Side-chain changes in an antibody Fv against a carrier domain

The target was a carrier domain-containing protein from Cyanobacteriota.

Target sequence: MTSNEVEVKLIEVLQGIQSDSGYDGSGIVGTTCPLSNLEGFDSMLWPVAISMLADALDVNIPNDKNIFLSEDGKRPLNISESAAVVCEMVSRKENQG

Starting Fv, numbered sequentially along each chain: VH: QVQLVQSGAEVKKPGASVKVSCKASGYTFTRSIINWVRQAPGQGLEWMGEIYIEFNITYYDEKFQGRVTMTRDTSISTAYMELSRLRSDDTAVYYCARLIGFPPKSRPYWGQGTTVTVSS VL: DIQMTQSPSFLSASVGDRVTITCRASQSVYIDLAWYQQKPEKAPKRLIYKASNLESGVPSRFSGSGSGTEFTLTISSLQPEDFATYYCQQSGGFTSTFGQGTKLEIK

Predicted starting complex, target first:
């Protein structure tokens, strides 16, 4: 699957989380940074978001890092960057298979 | 109205285990994260761990790793925290809390607390 | 685990004073930092989330600032109901951590 396919599904997942949390998700785009731009979204929600994304893509996604934050923990990732991280995680899992 | 109702007070001897329950109502239990936090007499808040209810994913503070187990039964909307190999410094009030979760714009909701006393 | 250090641990102040409480994290938590107030025999009440967002119903004299590793809670003019213990909580890592608390007492 492509990074663009993951990005589309991730946007839909985050819109759902925002709607379920009582916030407006309609402005979410690939350049949105969930941890800084989405009210009510907390980095402790990333396992929920990953699990919902896995269901939407019908794949297994490892639950071993926060895909919305850079590895050093200092920079929030945008959705396009997070989608690329997910694509790498899925490729790594398939290769170890 | 969101409610978290915990099981009653417990008195235990050192070396025993305790299992505290936390029954949730007034929201979709499976779309929540339940945190367990304790507070020893006269001390501060201590985060023990959390459970992501839908996926049964747990994270524990290093201090409790190996002694704590967090579980849930979605059929009765109840979360559990079990702490084993109790010692006197485990005497505390144990809270379950929904610090993050659904429904929308939710402030944290705390259970009433469960007093666990560990004494010889 | 990410260590959280609050200062001061104890603070004595008068009604009307401006007070400042600081939390330092051992590594960056970005803005995933909350502030809680706890009164005796009560569950904690969240005042601020994501470093600077005021919880609904919390008086505007409370404010939060900071990002990364250094965070501040400010009460601009103390009221009698503000004498309590205050905690920071980080949620930026795999686990969460509370600071050790700051007891704010009347002078």
């Amino acid at each position: 699957m492509t990074s663009n396919e993951v990005e589309v599904k991730l946007i839909e997942v985050l819109q759902g989380i925002q709607s379920d949390s009582g916030y407006d998700g309609s402005g979410i785009v690939g350049t949105t940074c969930p941890l800084s731009n989405l009210e009510g979204f907390d980095s402790m929600l990333w396992p929920v978001a990953i699990s919902m994304l896995a269901d939407a893509l019908d794949v297994n996604i490892p639950n071993d890092k926060n895909i919305f934050l850079s590895e050093d923990g200092k920079r929030p990732l945008n959705i396009s960057e997070s989608a690329a991280v997910v694509c790498e995680m899925v490729s790594r899992k398939e290769n170890q298979g | 109205q969101v409610q978290l109702v915990q099981s009653g007070a417990e008195v235990k001897k050192p070396g025993a285990s305790v299992k505290v329950s936390c029954k949730a109502s007034g929201y979709t239990f499976t779309r929540s994260i339940i945190n367990w936090v304790r507070q020893a007499p006269g001390q501060g808040l201590e985060w023990m761990g959390e459970i992501y209810i839908e996926f049964n994913i747990t994270y524990y503070d290093e201090k409790f790793q190996g002694r704590v187990t967090m579980t849930r039964d979605t059929s009765i909307s109840t979360a559990y925290m079990e702490l084993s190999r109790l010692r006197s410094d485990d005497t505390a009030v144990y809270y379950c809390a929904r610090l993050i979760g659904f429904p929308p714009k939710s402030r944290p909701y705390w259970g009433q607390g469960t007093t666990v006393t560990v004494s010889s | 685990d990410i260590q959280m250090t609050q200062s001061p641990s104890f603070l004595s102040a008068s009604v009307g004073d401006r007070v400042t409480i600081t939390c330092r994290a051992s590594q960056s938590v970005y803005i995933d930092l909350a502030w809680y107030q706890q009164k005796p025999e009560k569950a904690p009440k969240r005042l601020i989330y994501k470093a600077s967002n005021l919880e609904s119903g919390v008086p505007s004299r409370f404010s939060g600032s900071g990002s990364g590793t250094e965070f501040t809670l400010t009460i601009s003019s103390l009221q009698p109901e503000d004498f309590a213990t205050y905690y920071c909580q980080q949620s930026g890592g795999f686990t969460s951590t509370f600071g050790q608390g700051t007891k704010l007492e009347i002078k």

All structures and changes in binding described here were predicted by computation, and none was checked by experiment.

The first mutant, VL S28Q, was predicted to bind about as well as the starting design, which remained the template for further mutations. The serine in CDR-L1 had hydrogen-bonded to the backbone of target G73 and rested against K74. The longer glutamine lay against target D72 and G73 instead, apparently an even trade on this loop.

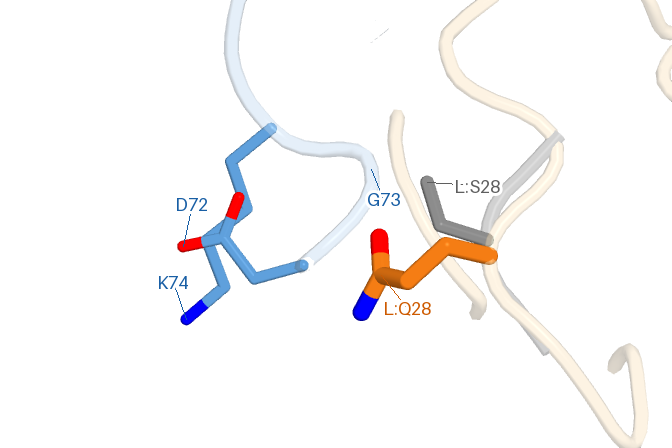
VL S28Q beside target D72, G73 and K74, with the old binder overlaid on the new pose, the old side chain gray, the new one orange and target residues blue. Only one of the repeated predictions is pictured each time, with dashes for its possible hydrogen bonds; the description keeps to bonds found in a majority of the models.

VL Y30N+G92A made little difference to predicted binding and was set aside. The tyrosine had covered target L35, S36 and P76, whereas the smaller asparagine reached only P76, and VL S28 lost its hydrogen bond. In CDR-L3, the glycine had only grazed the target, and alanine found no lasting contact.

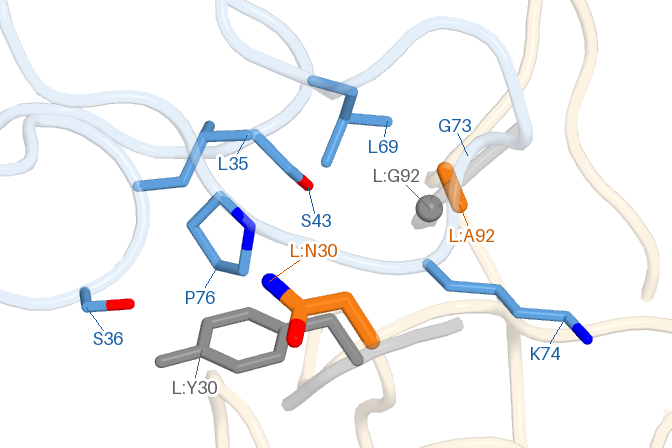
VL Y30N+G92A with target L35, S36, S43, L69 and P76.

VH I100R also came out level in the prediction, so isoleucine stayed. It had sat in CDR-H3 against target D42, M44 and L45. Arginine formed a salt bridge with D42 and touched G40 and M44, but let go of L45. The charge pairing may only have paid for the lost hydrophobic contact.

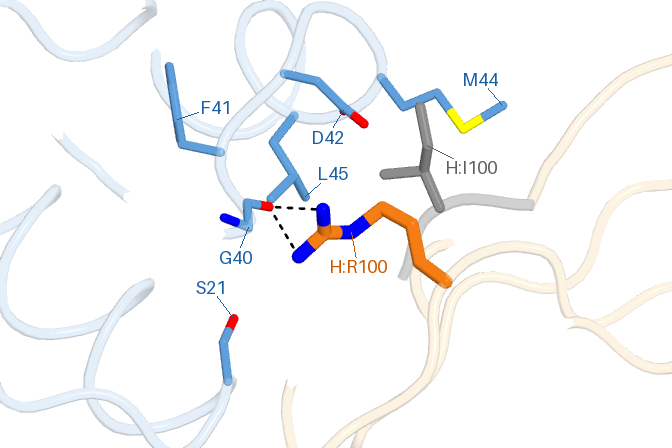
VH I100R with target G40, D42, M44 and L45.

VH Y52W + VL Y30F was predicted to bind worse and was dropped. In the template, VH Y52 hydrogen-bonded to the backbone of target M44 and lay against helical M44, P47 and V48, while VL Y30 covered target L35, S36 and P76. The mutant could not be placed reliably on the target, and this pair alone could not show which mutation was responsible.

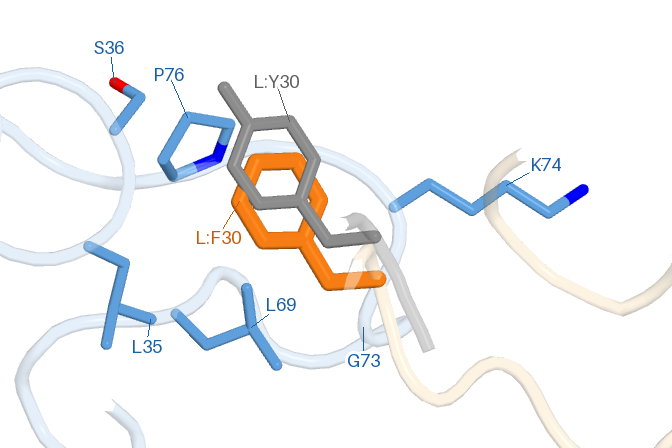
The VL Y30F mutation with target L35, S36 and P76.

VH K105R left predicted binding essentially unchanged and was not kept. Lysine and arginine both leaned on target Y23 from CDR-H3, as might be expected of two long, positively charged side chains.

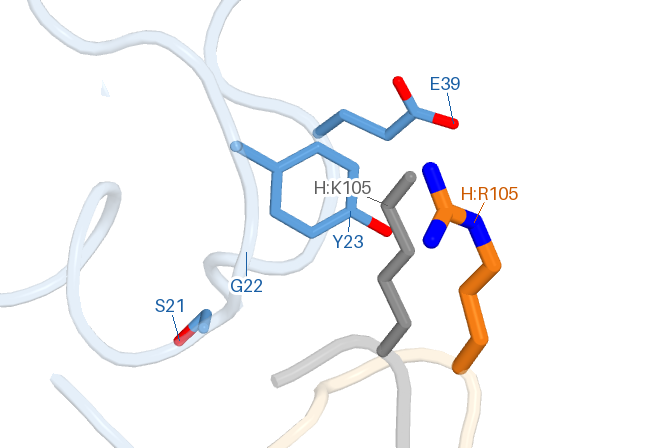
VH K105R with target S21, G22, Y23 and E39.

VL Y30W was predicted to bind worse, and the tyrosine stayed. No dependable model of the complex emerged to show what became of the contacts with target L35, S36 and P76. Since the smaller asparagine had been tolerated in a double mutant, the bulk of tryptophan was a plausible cause.

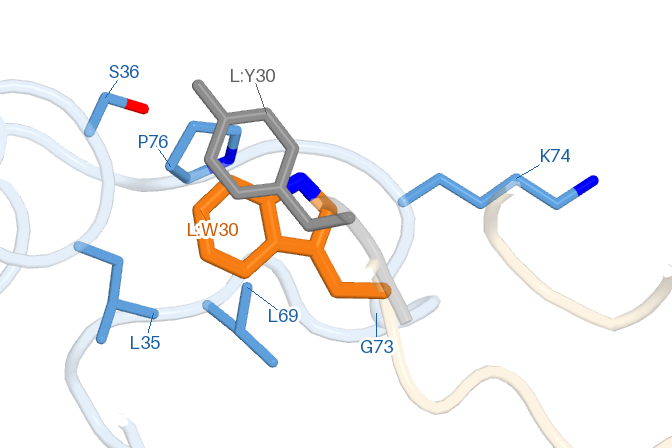
VL Y30W with target L35, S36, L69 and P76.

On its own, VH Y52W was predicted to bind worse and was discarded. Its position on the target was again uncertain. Tryptophan lacks the hydroxyl available for bonding to the backbone of target M44, and its larger ring may have fitted poorly beside P47 and V48. This mutation could account for the earlier result with VL Y30F, whose own effect remained unknown.

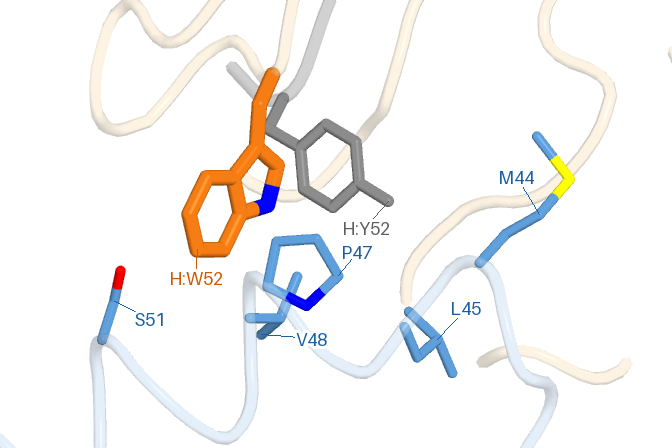
VH Y52W with target M44, P47 and V48.

With VH F55V, predicted binding hardly moved, and the template was unchanged. The phenylalanine in CDR-H2 had spanned target V48 and S51, while valine reached only S51. A full aromatic ring seemed dispensable on this part of the helix.

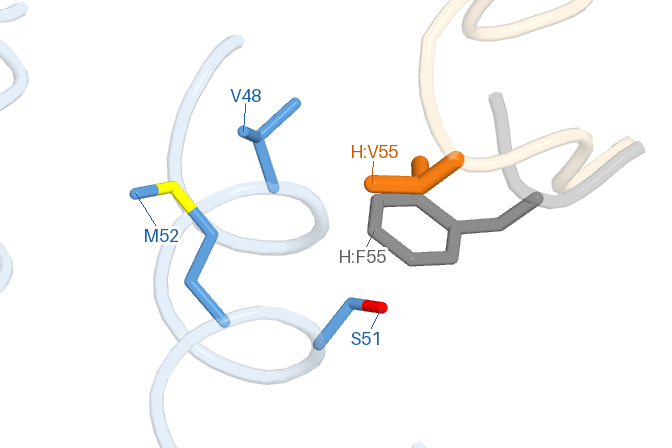
VH F55V with target V48, S51 and M52.

VL F94W was predicted to bind much like the template and was not adopted. Phenylalanine in CDR-L3 had touched target W46, D64 and K65. Tryptophan met W46, P47, I50 and N63 and hydrogen-bonded to the N63 backbone. Other contacts came and went, including the loss of a bond from VL K50 to target L35, which may have offset the local gains.

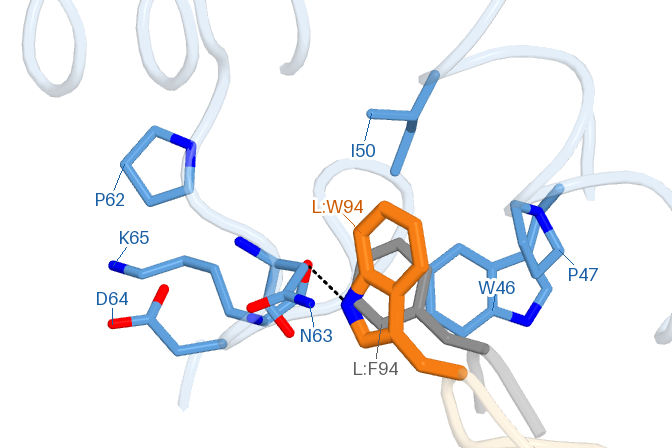
VL F94W with target W46, P47, I50, N63, D64 and K65, the old binder overlaid on the new pose.

VH N56D was neutral for predicted binding and was left out. Neither asparagine nor aspartate at this CDR-H2 position made steady contact with the target, so the added charge probably had little to act on.

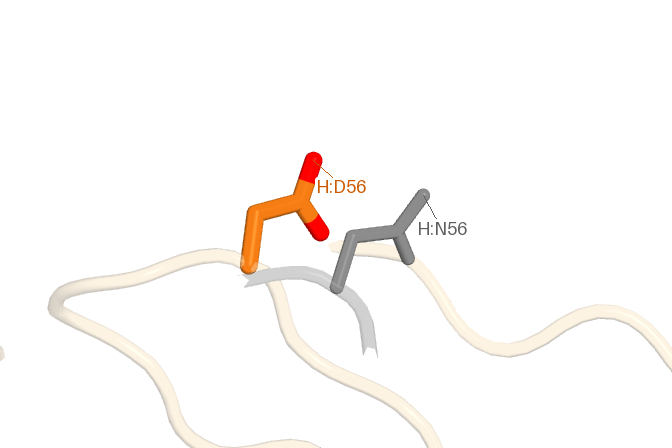
VH N56D, with no target residue near enough to draw.

VL S91W was predicted to bind neither better nor worse, so serine was retained. Both residues lay against target M44, but the backbone hydrogen bond to target S43 disappeared with tryptophan. VH I100 and VH F102 also lost touch with target D42 and I17, respectively. The large ring seemed to be accommodated without any net benefit.

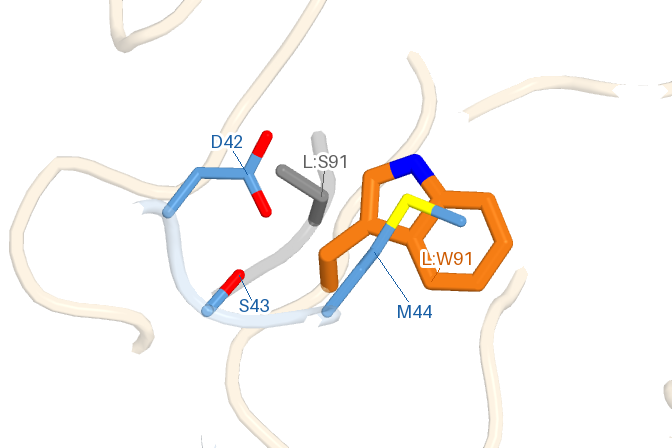
VL S91W with target D42, S43 and M44.

VH Y52F+P104M was predicted to bind better and became the template. Without the hydroxyl, VH F52 lost the hydrogen bond to target M44 and touched only V48. In CDR-H3, proline had rested on target S21, whereas methionine merely brushed D20 and S21. These thinner contacts did not explain the gain, and neither mutation could be credited separately.

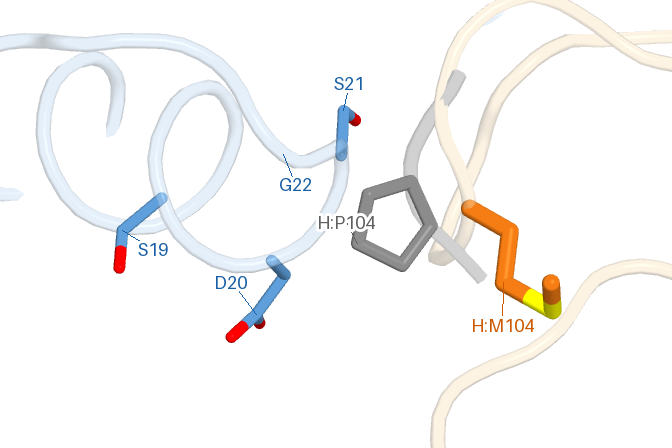
The VH P104M mutation with target S19, D20, S21 and G22.

Adding VH G101P gave a mutant that was predicted to bind better, and it was carried forward. Glycine had scarcely reached target S21, but with proline the backbone at this position hydrogen-bonded to it. Replacing the most flexible residue with the most constrained may have held CDR-H3 in a shape suited to the target.

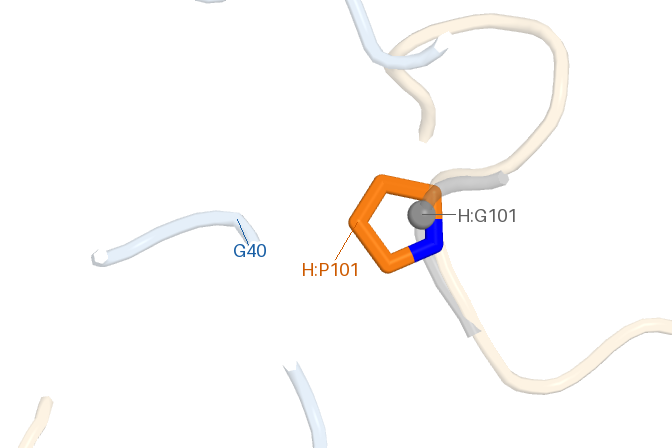
VH G101P with target G40.

VH K105H was predicted to bind worse than this template and was not kept. Histidine preserved the lysine's main-chain hydrogen bond with target S21 and its contact with Y23, and also pressed against S21 and G22. The cost may have lain elsewhere, since VH I33 lost contact with target V48 and VL S28 no longer rested on target G73.

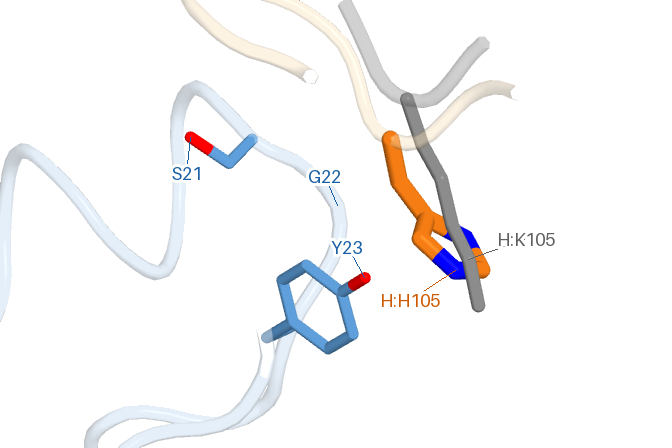
VH K105H with target S21, G22 and Y23.

For VH I57Y+M104H, the prediction was worse binding, and both mutations were dropped. Tyrosine settled against target S51, which isoleucine had only skimmed. However, histidine lacked the main-chain hydrogen bond that VH M104 made with target D20 in this template, and VL K50 lost its bond to the backbone of target L38. Those losses may have outweighed the extra packing, though the two mutations could not be disentangled.

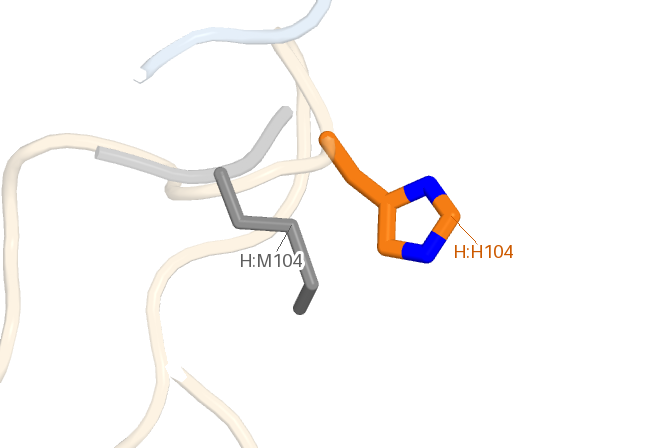
The VH M104H mutation, with the old binder overlaid on the new pose and no target residue near enough to draw.

VL F94P was predicted to bind better and joined the template. Phenylalanine had stretched across target W46, N63, D64 and K65, while proline kept only W46. New hydrogen bonds appeared between the backbones of VH P103 and target S21, and between VL S91 and target D42. Proline rings often sit well against tryptophan, and a more compact, stiffer CDR-L3 may have helped in a way that the larger ring of VL F94W had not.

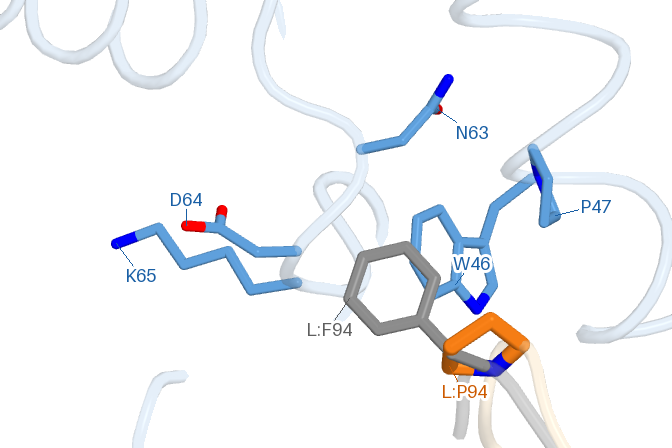
VL F94P with target W46, N63, D64 and K65.

VH F52Y, a return to the starting residue, was predicted to bind better and was kept. Where phenylalanine had touched only target V48, tyrosine again lay against M44, P47 and V48 and hydrogen-bonded to the M44 backbone. This apparently outweighed the loss of main-chain bonds from VH P103 and VH M104 to target S21 and D20. Because only a hydroxyl had been added, the comparison supported a role for that group, at least in this template.

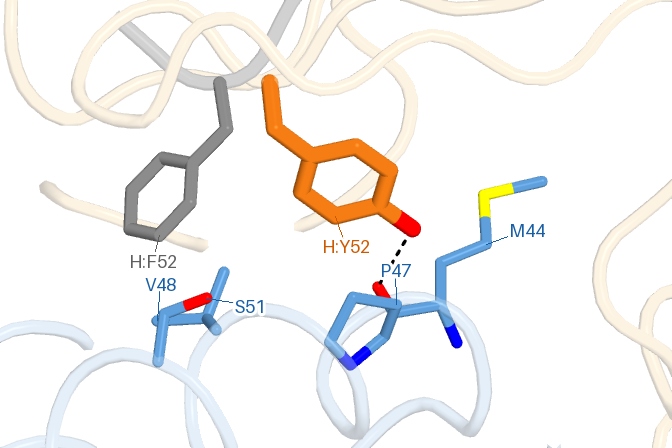
VH F52Y with target M44, P47, V48 and S51.

VH M104P+K105H was predicted to bind better and was adopted. Methionine had hovered near target D20 and S21, but proline sat against a different patch, made of G40, D42 and L45. Histidine gave up the lysine's main-chain bond to target S21 and its packing against G22 and Y23, keeping only a faint touch on Y23.

The neighbors shifted too. VH I100 left target D42, M44 and L45, while VH I33 and VH L99 met target M44 and VH P101 met target L45. This suggested that CDR-H3 had resettled around the hydrophobic side chains. VH K105H alone had been unfavorable in an earlier template, so the gain could not be assigned to either mutation separately.

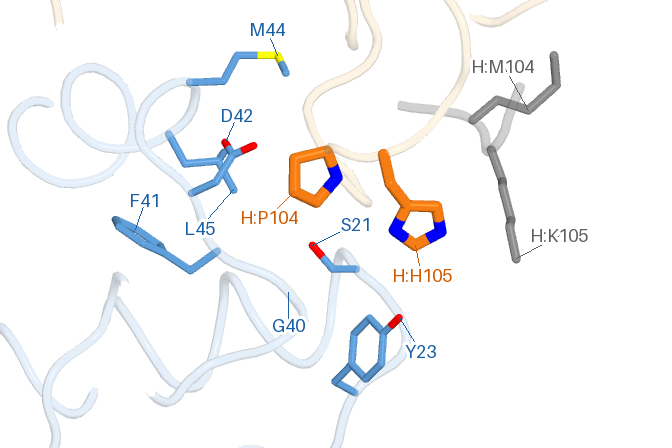
VH M104P+K105H with target S21, Y23, G40, D42 and L45, the old binder overlaid on the new pose.

That mutant was the best of the series and was predicted to bind far better than the start, with a confidently modelled interface. Since VH Y52 and VH P104 had been restored, it differed from the start only by VH G101P+K105H and VL F94P.

Final Fv: VH: QVQLVQSGAEVKKPGASVKVSCKASGYTFTRSIINWVRQAPGQGLEWMGEIYIEFNITYYDEKFQGRVTMTRDTSISTAYMELSRLRSDDTAVYYCARLIPFPPHSRPYWGQGTTVTVSS VL: DIQMTQSPSFLSASVGDRVTITCRASQSVYIDLAWYQQKPEKAPKRLIYKASNLESGVPSRFSGSGSGTEFTLTISSLQPEDFATYYCQQSGGPTSTFGQGTKLEIK

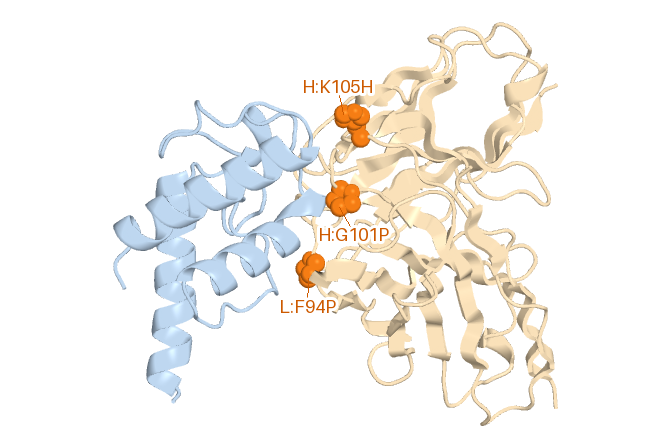
The whole final complex, with the target pale blue, the binder pale orange and the side chains that differ from the start as orange spheres.

Overall, the predictions favored a binder that covered the target's hydrophobic helical stretch from M44 to V48. Tyrosine suited VH position 52, combining ring packing with a hydrogen bond to the target backbone. Prolines at VH 101 and VL 94 each improved predicted binding as single mutations, and ended up against target M44 and L45 and against W46, respectively. VH F102 and VH P104 added nonpolar cover for target L45. Around this center, the best design kept a salt bridge from VH R31 to target D20, hydrogen bonds from VL S28 and VL D32 to target G73 and S43, and the ring of VL Y30 against target L69 and P76.

The predictions argued against tryptophan at VH 52 or VL 30, and supported histidine at VH 105 only in the later template, alongside VH P104. Larger rings at VL 91 or VL 94 and new charges at VH 56 or VH 100 brought no clear benefit. They favored compact, probably stiffer CDR3 loops over added bulk or charge.